Student: How does this starting design, a 93-residue minibinder, sit on its target, a bacterial ketosteroid isomerase homolog?

Target: MRTANLVASALFSAWLLGTPLASAQVGKVEQQISVLSDEMIQANLKGDTSFYQKYYADDATIVHGNGKLFTKDQDIADLKSGSLKYESIDVREKAIRVYGDTAVVHLLLTFKGSLSGQPFGPINLRRTVVWVNQKGSWKVVAWQVTRAEGK

Starting design: SSSESEEEKEQKAYILKQIKQLKKLVRDEIEKVKKNGDPDDPATKAEIKLLEEILEKLEELEEKVGDPDNPAKDLMKSLKDIVNLMVELMYFF

Here is the predicted structure of the unmutated complex.
């Protein structure tokens, strides 16, 4: 009876300790991805290609709102072209889901900026970004946008 | 009135300059799509047609700038509408 109680207590305690640690690890990855997502938005806003050089996986695929598929190098070259400038990117919704070494970020974004000095926006887009931990580093392996409803 | 203030003339000159810059952007993109795309692919043809429609809108607006009966504020609104269309159709992020 006393031995059975100790075994049940040990299993119960291991379960409780294991559950908070697993939840804490997921929360830590969520926070890590949240910071990287915010940095990606700032790089987008500033036209800072160094972020994309570092954080795009070598085989990343990017689909812009016009449906074109870009490689890492093509997307970075497009950012350097410079006719479209972002003045604000408002993150209205951000949802992060973690599945082991993969994280999926869903964003609702509102863009304002200029095209050759002419203001544009507000324009609402939904973006999905897929992050994968590759050898201890989180990398963007894919992202895609589509038009959001005019909310 | 057909009489235009100096401020209105300056605004129309600015609008015309912007139209010319935007037309160059669209023409450059048409050439890029032609160079990089398969001319027999329906997606390539559709993209070129879309860009040509945008170019037509800019040309129509350019003609209106030369008409003193079109106020600069109305032309600026039309320019903004075309720019929003260009951003939505050409270079969404």

Tutor: Every structure and outcome here is computed; none is measured. The binder's first and third helices lie against target L115 and Q118, while its E29, E47 and E88 form salt bridges with target K68 or R147. Its tail, Y91, F92 and F93, reaches target H64, L84, Y86 and F111.

Student: Is binding predicted to be tighter or looser after E88I+Y91G?

Tutor: Tighter, so this candidate becomes the incumbent. In the third helix, I88 trades a salt bridge with target R147 for nonpolar contact with R147 and I123. In the tail, G91 hydrogen-bonds through its backbone to target H64, and F92 takes over the tyrosine's contact with target L84. Glycine's flexibility may let the tail settle, though either mutation could be responsible.

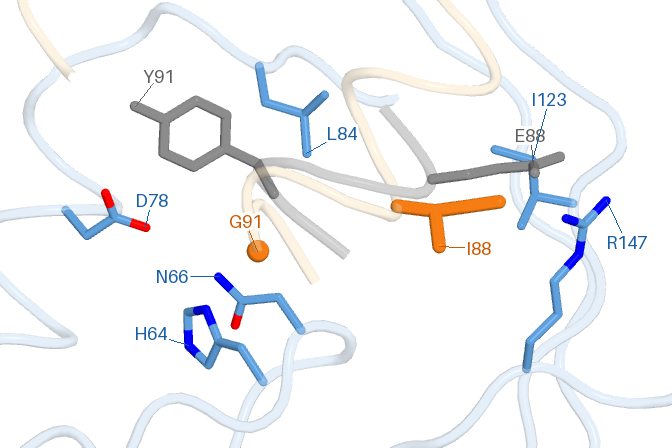
E88I+Y91G near target H64, L84, I123 and R147, with old side chains gray, new ones orange and target residues blue. In every panel, a dashed line is a polar contact in that particular model; some don't hold up in repeat predictions, and the text doesn't count them.

Student: Is the F93Y variant predicted to be the better binder?

Tutor: No, predicted worse. The terminal phenylalanine nestles among target Y86, F111, F120, I123 and L125. Tyrosine keeps F111 and L125 but shifts toward V145 and R147, perhaps because its hydroxyl suits that greasy pocket poorly.

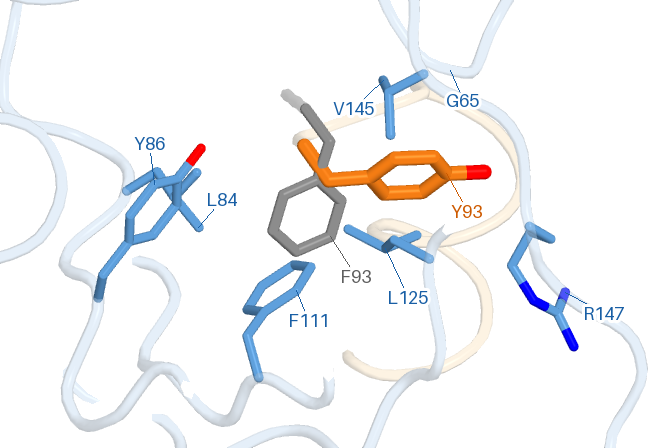
F93Y with target Y86, F111, L125, V145 and R147.

Student: Is N84D+G91Y better, worse or the same as the incumbent?

Tutor: Worse, by prediction. D84, in the third helix, keeps the hydrogen bond to target G121's backbone but leaves F120. Y91 touches target L115 and gives up the bond to H64. The new charge or the bulkier tail could be the cost.

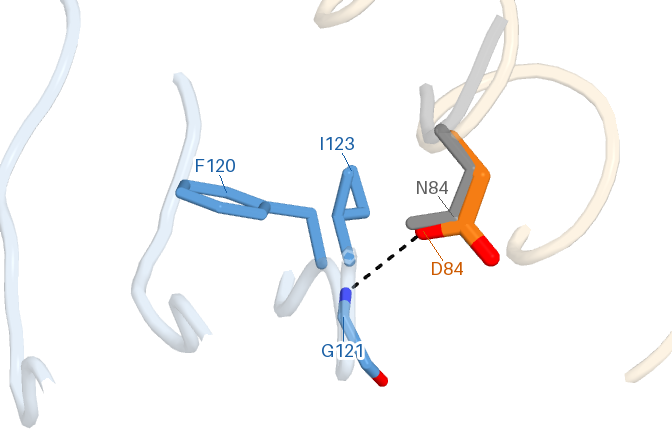
N84D beside target F120, G121 and I123.

Student: Does V83A impair binding?

Tutor: No, it improves predicted binding and joins the incumbent. This third-helix valine rests on target L115 and Q118, which alanine only grazes. Binder L22, L25 and K80 gain contacts with target Q118, L115 and F120, respectively, suggesting that a smaller side chain lets the helices seat better.

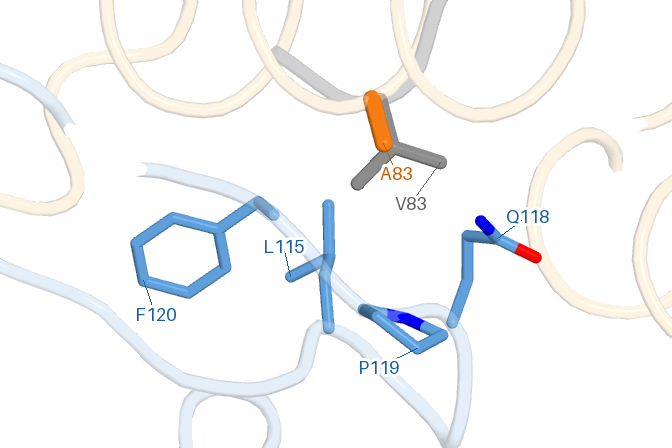
V83A facing target L115, Q118, P119 and F120.

Student: Describe the change in predicted affinity from Q18H.

Tutor: It holds steady, so Q18 stays. Both residues hydrogen-bond from the first helix to target G117's backbone. Histidine also leans against G117 and Q118, to no evident benefit.

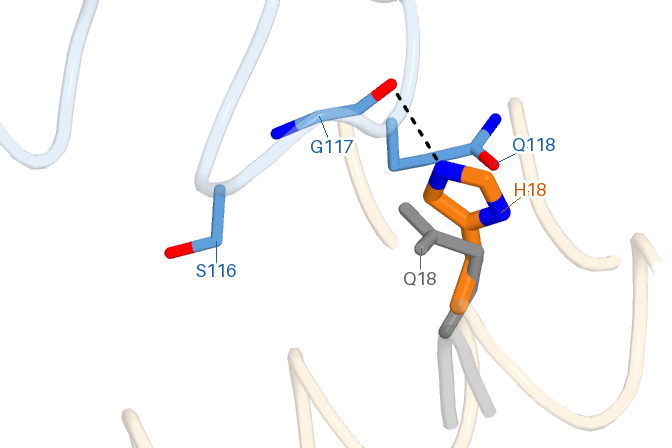
Q18H near target S116, G117 and Q118.

Student: How would binding shift with L22F+E47W?

Tutor: It is predicted to weaken greatly. In the first helix, F22 meets target L115 and Q118 just as leucine does. In the second, W47 touches target N66 but sacrifices the salt bridge to K68. That loss is a plausible cause, though added bulk may also matter.

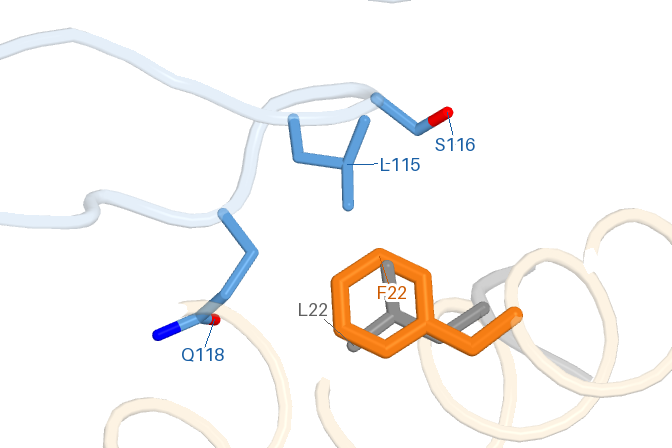
L22F against target L115, S116 and Q118.

Student: Tighter or looser after M86F+V87W?

Tutor: Much looser, in the prediction. In the third helix, F86 loses methionine's contact with target L115, and W87 leaves target F120 and I123 while keeping L115 and adding Q118. Binder L22 and L25 also lose L115, and the E47 salt bridge breaks. The larger rings seem to displace the binder.

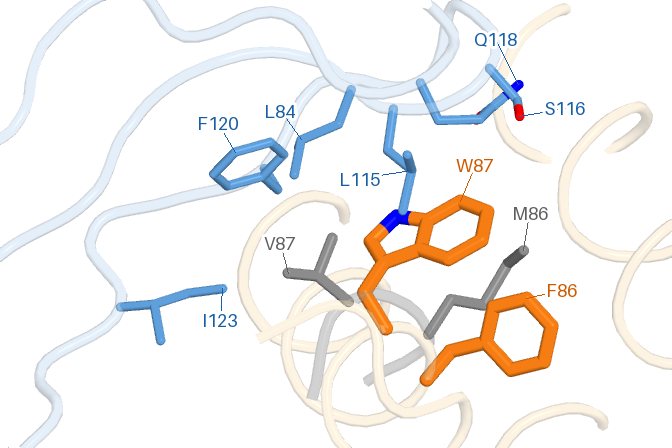
M86F+V87W with target L115, Q118, F120 and I123.

Student: Is E29Y+E47I predicted to make a better binder?

Tutor: No, predicted far worse. These glutamates, on the first and second helices, both pair with target K68. Y29 instead hydrogen-bonds to target N66, and I47 makes no lasting contact. Leaving that lysine without either acidic partner is probably costly.

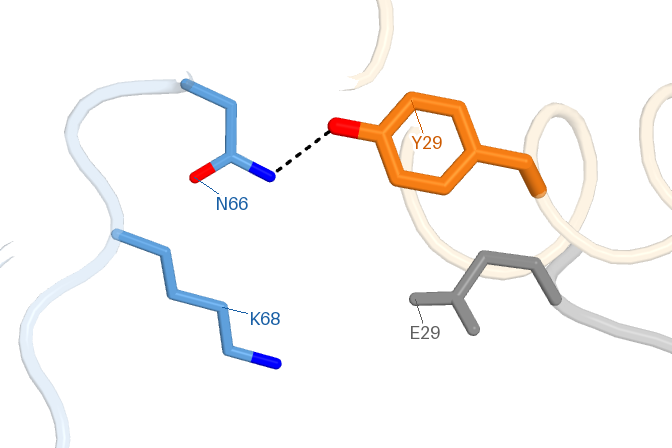
E29Y beside target N66 and K68.

Student: How does N84Y+I88N compare with the incumbent?

Tutor: It is predicted to be far worse. In the incumbent, N84 bonds to target G121's backbone and I88 lies against target I123 and R147. The candidate has no reliably predicted placement, so its contacts cannot explain the result.

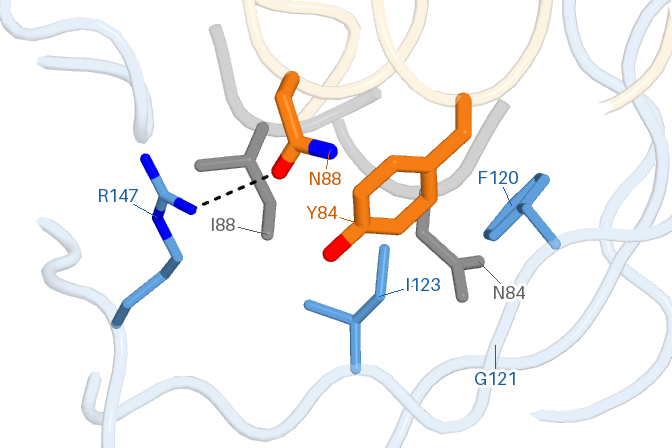
N84Y+I88N with target F120, G121, I123 and R147.

Student: Does G91A impair binding?

Tutor: Yes, predicted binding suffers. Alanine touches target H64 and F70 but loses the backbone bond to H64, and binder V87 slips off target I123. New contacts elsewhere do not compensate. Since tyrosine also lacks that bond, I infer that the tail needs glycine's freedom here.

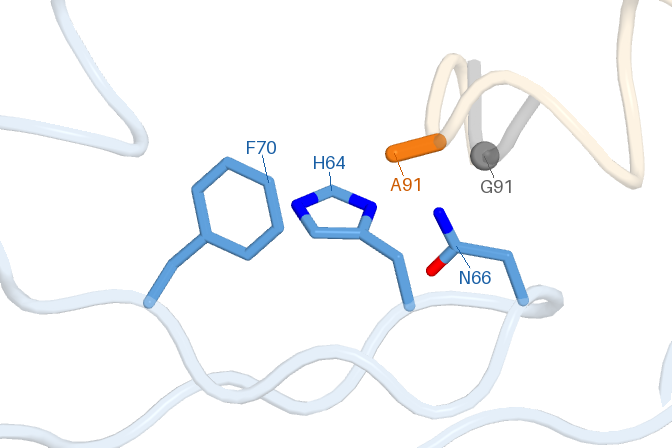
G91A near target H64, N66 and F70.

Student: What happens to predicted affinity with L22V+F92S?

Tutor: It falls. The shorter V22 keeps target Q118 but no longer reaches L115. In the tail, S92 swaps contact with target L84 and L115 for hydrogen bonds to target D78 and Y86. These polar gains apparently cannot repay the combined hydrophobic loss.

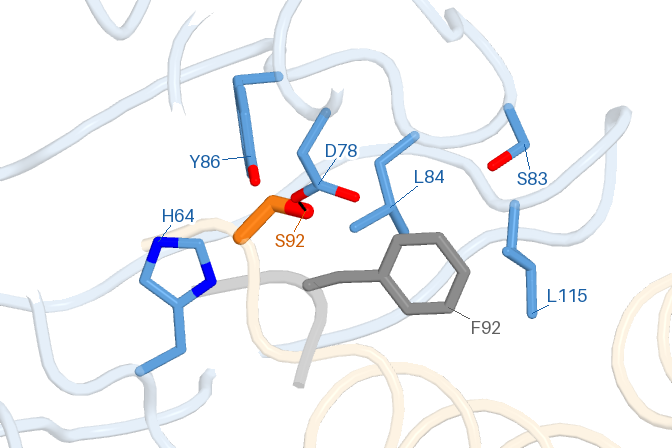
F92S among target D78, L84, Y86 and L115.

Student: How would binding shift if the binder took on F93A?

Tutor: It would probably not shift, and F93 stays. Of the terminal pocket, alanine touches only target F111. Binder I88 gains a backbone bond with target N66, and F92 reaches target S83, which may offset the loss. The ring appears dispensable despite its many contacts.

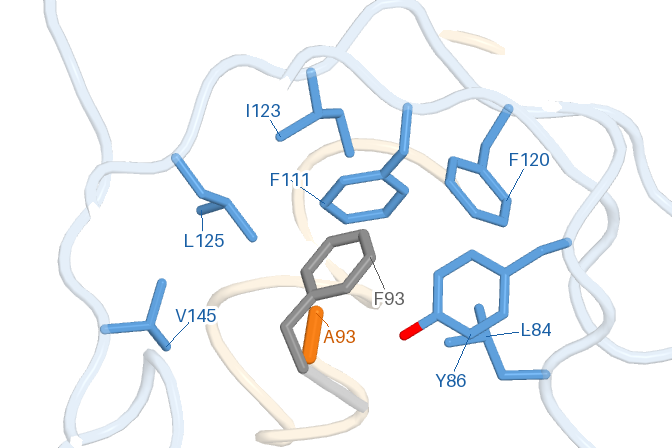
F93A with target Y86, F111, F120, I123 and L125.

Student: Tighter or looser after A83N?

Tutor: Predicted to be far looser. Asparagine adds a hydrogen bond to target P119's backbone, but binder K80 loses target F120 and binder M86 loses target L115. As with valine, anything larger than alanine may hold the helix away.

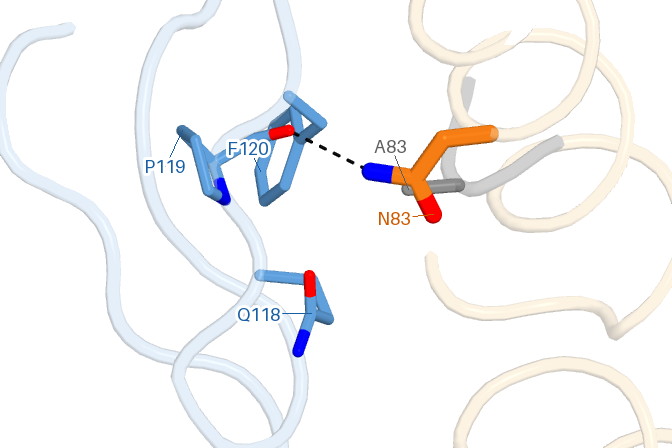
A83N facing target Q118, P119 and F120.

Student: Is the I88V+F92W variant predicted to bind better?

Tutor: No, predicted worse. V88 still meets target I123 and R147, while W92 retains target L84 but loses L115. Tryptophan may fit less well between those leucines, although the smaller valine could contribute.

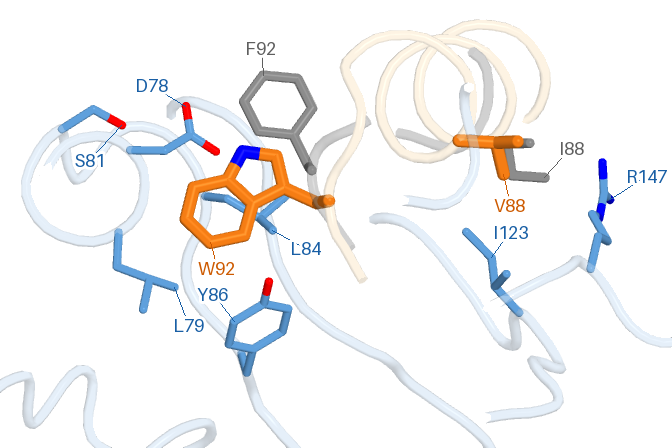
I88V+F92W with target L84, Y86, I123 and R147.

Student: Is L85E+F93I better, worse or the same as the incumbent?

Tutor: Predicted better, and both mutations carry forward. Position 85, in the third helix, makes no persistent target contact with either residue. I93 keeps the backbone bond with target G65 and contacts with target Y86, F111, I123 and L125, while binder L89 gains a backbone bond to target N66. A branched side chain may suit the pocket, but the glutamate could help indirectly.

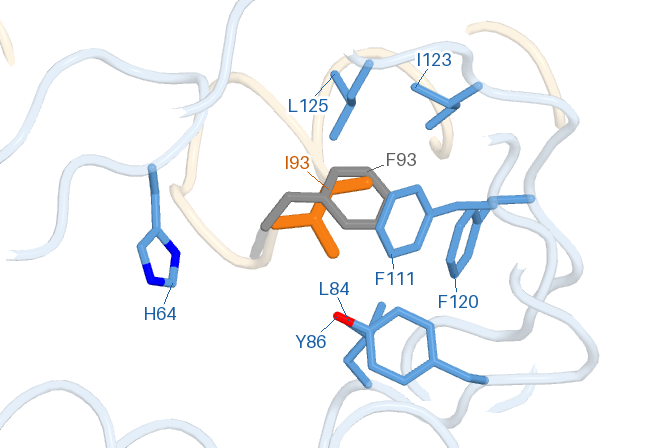
F93I among target Y86, F111, I123 and L125.

Student: Does E31K+I88E impair binding?

Tutor: Yes, according to the prediction. Position 31, in the first helix, stays clear of the target. E88 restores the salt bridge to target R147 and keeps I123, but loses G65. This suggests that isoleucine suits the spot better than a charge, though K31 may have its own effect.

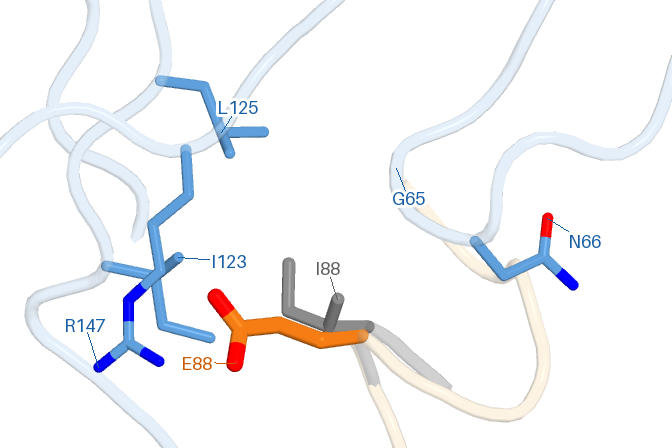
I88E near target G65, I123 and R147.

Student: Describe the change in predicted affinity from V87L+L89Q.

Tutor: It drops. In the third helix, L87 keeps target F120 and I123 but loses target L84 and L115, and binder I88 and I93 come off I123. Q89 preserves the backbone bond to target N66, so the contacts point more toward leucine's shape as the problem.

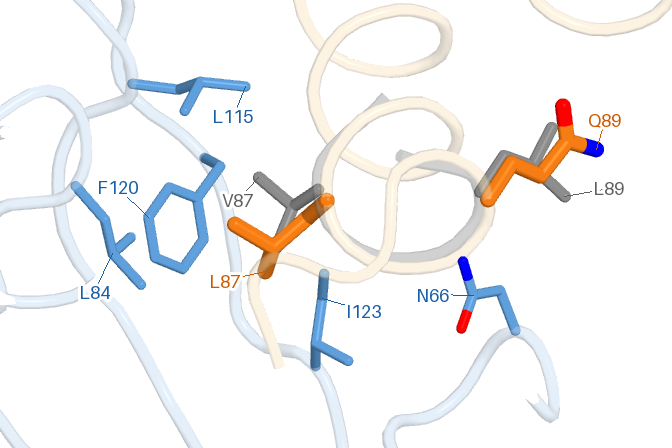
V87L+L89Q with target N66, L84, L115, F120 and I123.

Student: How would binding shift with N84S?

Tutor: It would probably stay about the same, so N84 remains. Serine, also small and polar, keeps both the bond to target G121's backbone and the contact with I123.

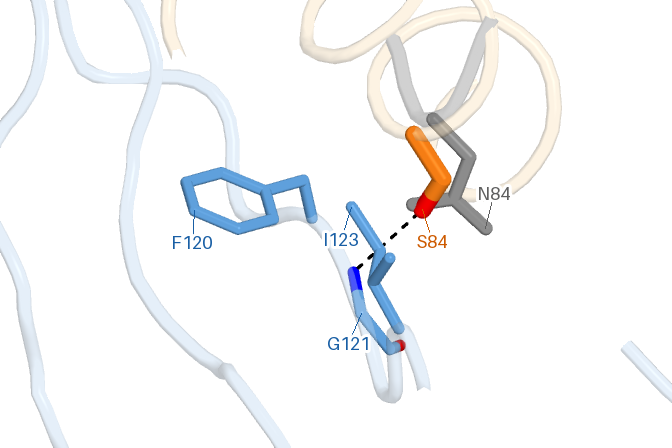
N84S beside target F120, G121 and I123.

Student: Which design comes out best overall?

Tutor: The incumbent carrying V83A+L85E+E88I+Y91G+F93I, which has a confidently modelled interface and is predicted to bind far better than the start.

Its sequence: SSSESEEEKEQKAYILKQIKQLKKLVRDEIEKVKKNGDPDDPATKAEIKLLEEILEKLEELEEKVGDPDNPAKDLMKSLKDIANEMVILMGFI

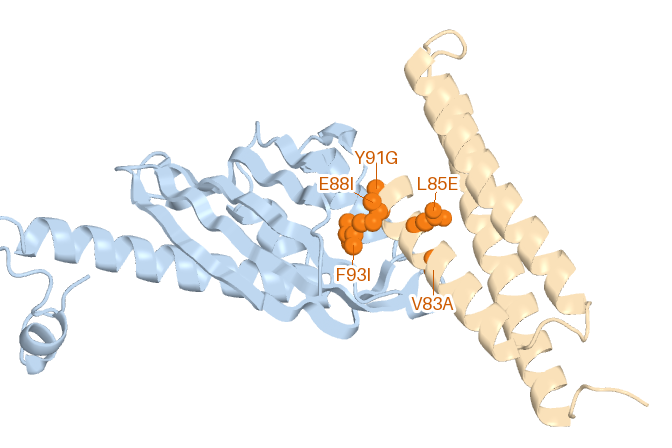
The final complex, with the target pale blue, the binder pale orange and side chains that differ from the start as orange spheres.

Student: What does this target want from a binder?

Tutor: The predictions favor well-fitted hydrophobic side chains on the patch around target L84, L115, F120 and I123: binder L22, M86, V87, I88 and F92. They favor alanine at binder position 83, glycine at 91, and a nonpolar residue at 93, where isoleucine appears in the best design. Around that core, they favor an acidic partner for target K68, such as E47, and a small neutral hydrogen-bonding residue at binder position 84.

They disfavor enlarging positions 83 or 91 and placing tyrosine at 93. With less certainty, because the mutations come in pairs, they also disfavor extra bulk at 22, 86, 87 or 92, and trading hydrophobic fit at 88 or 92 for polar bonds.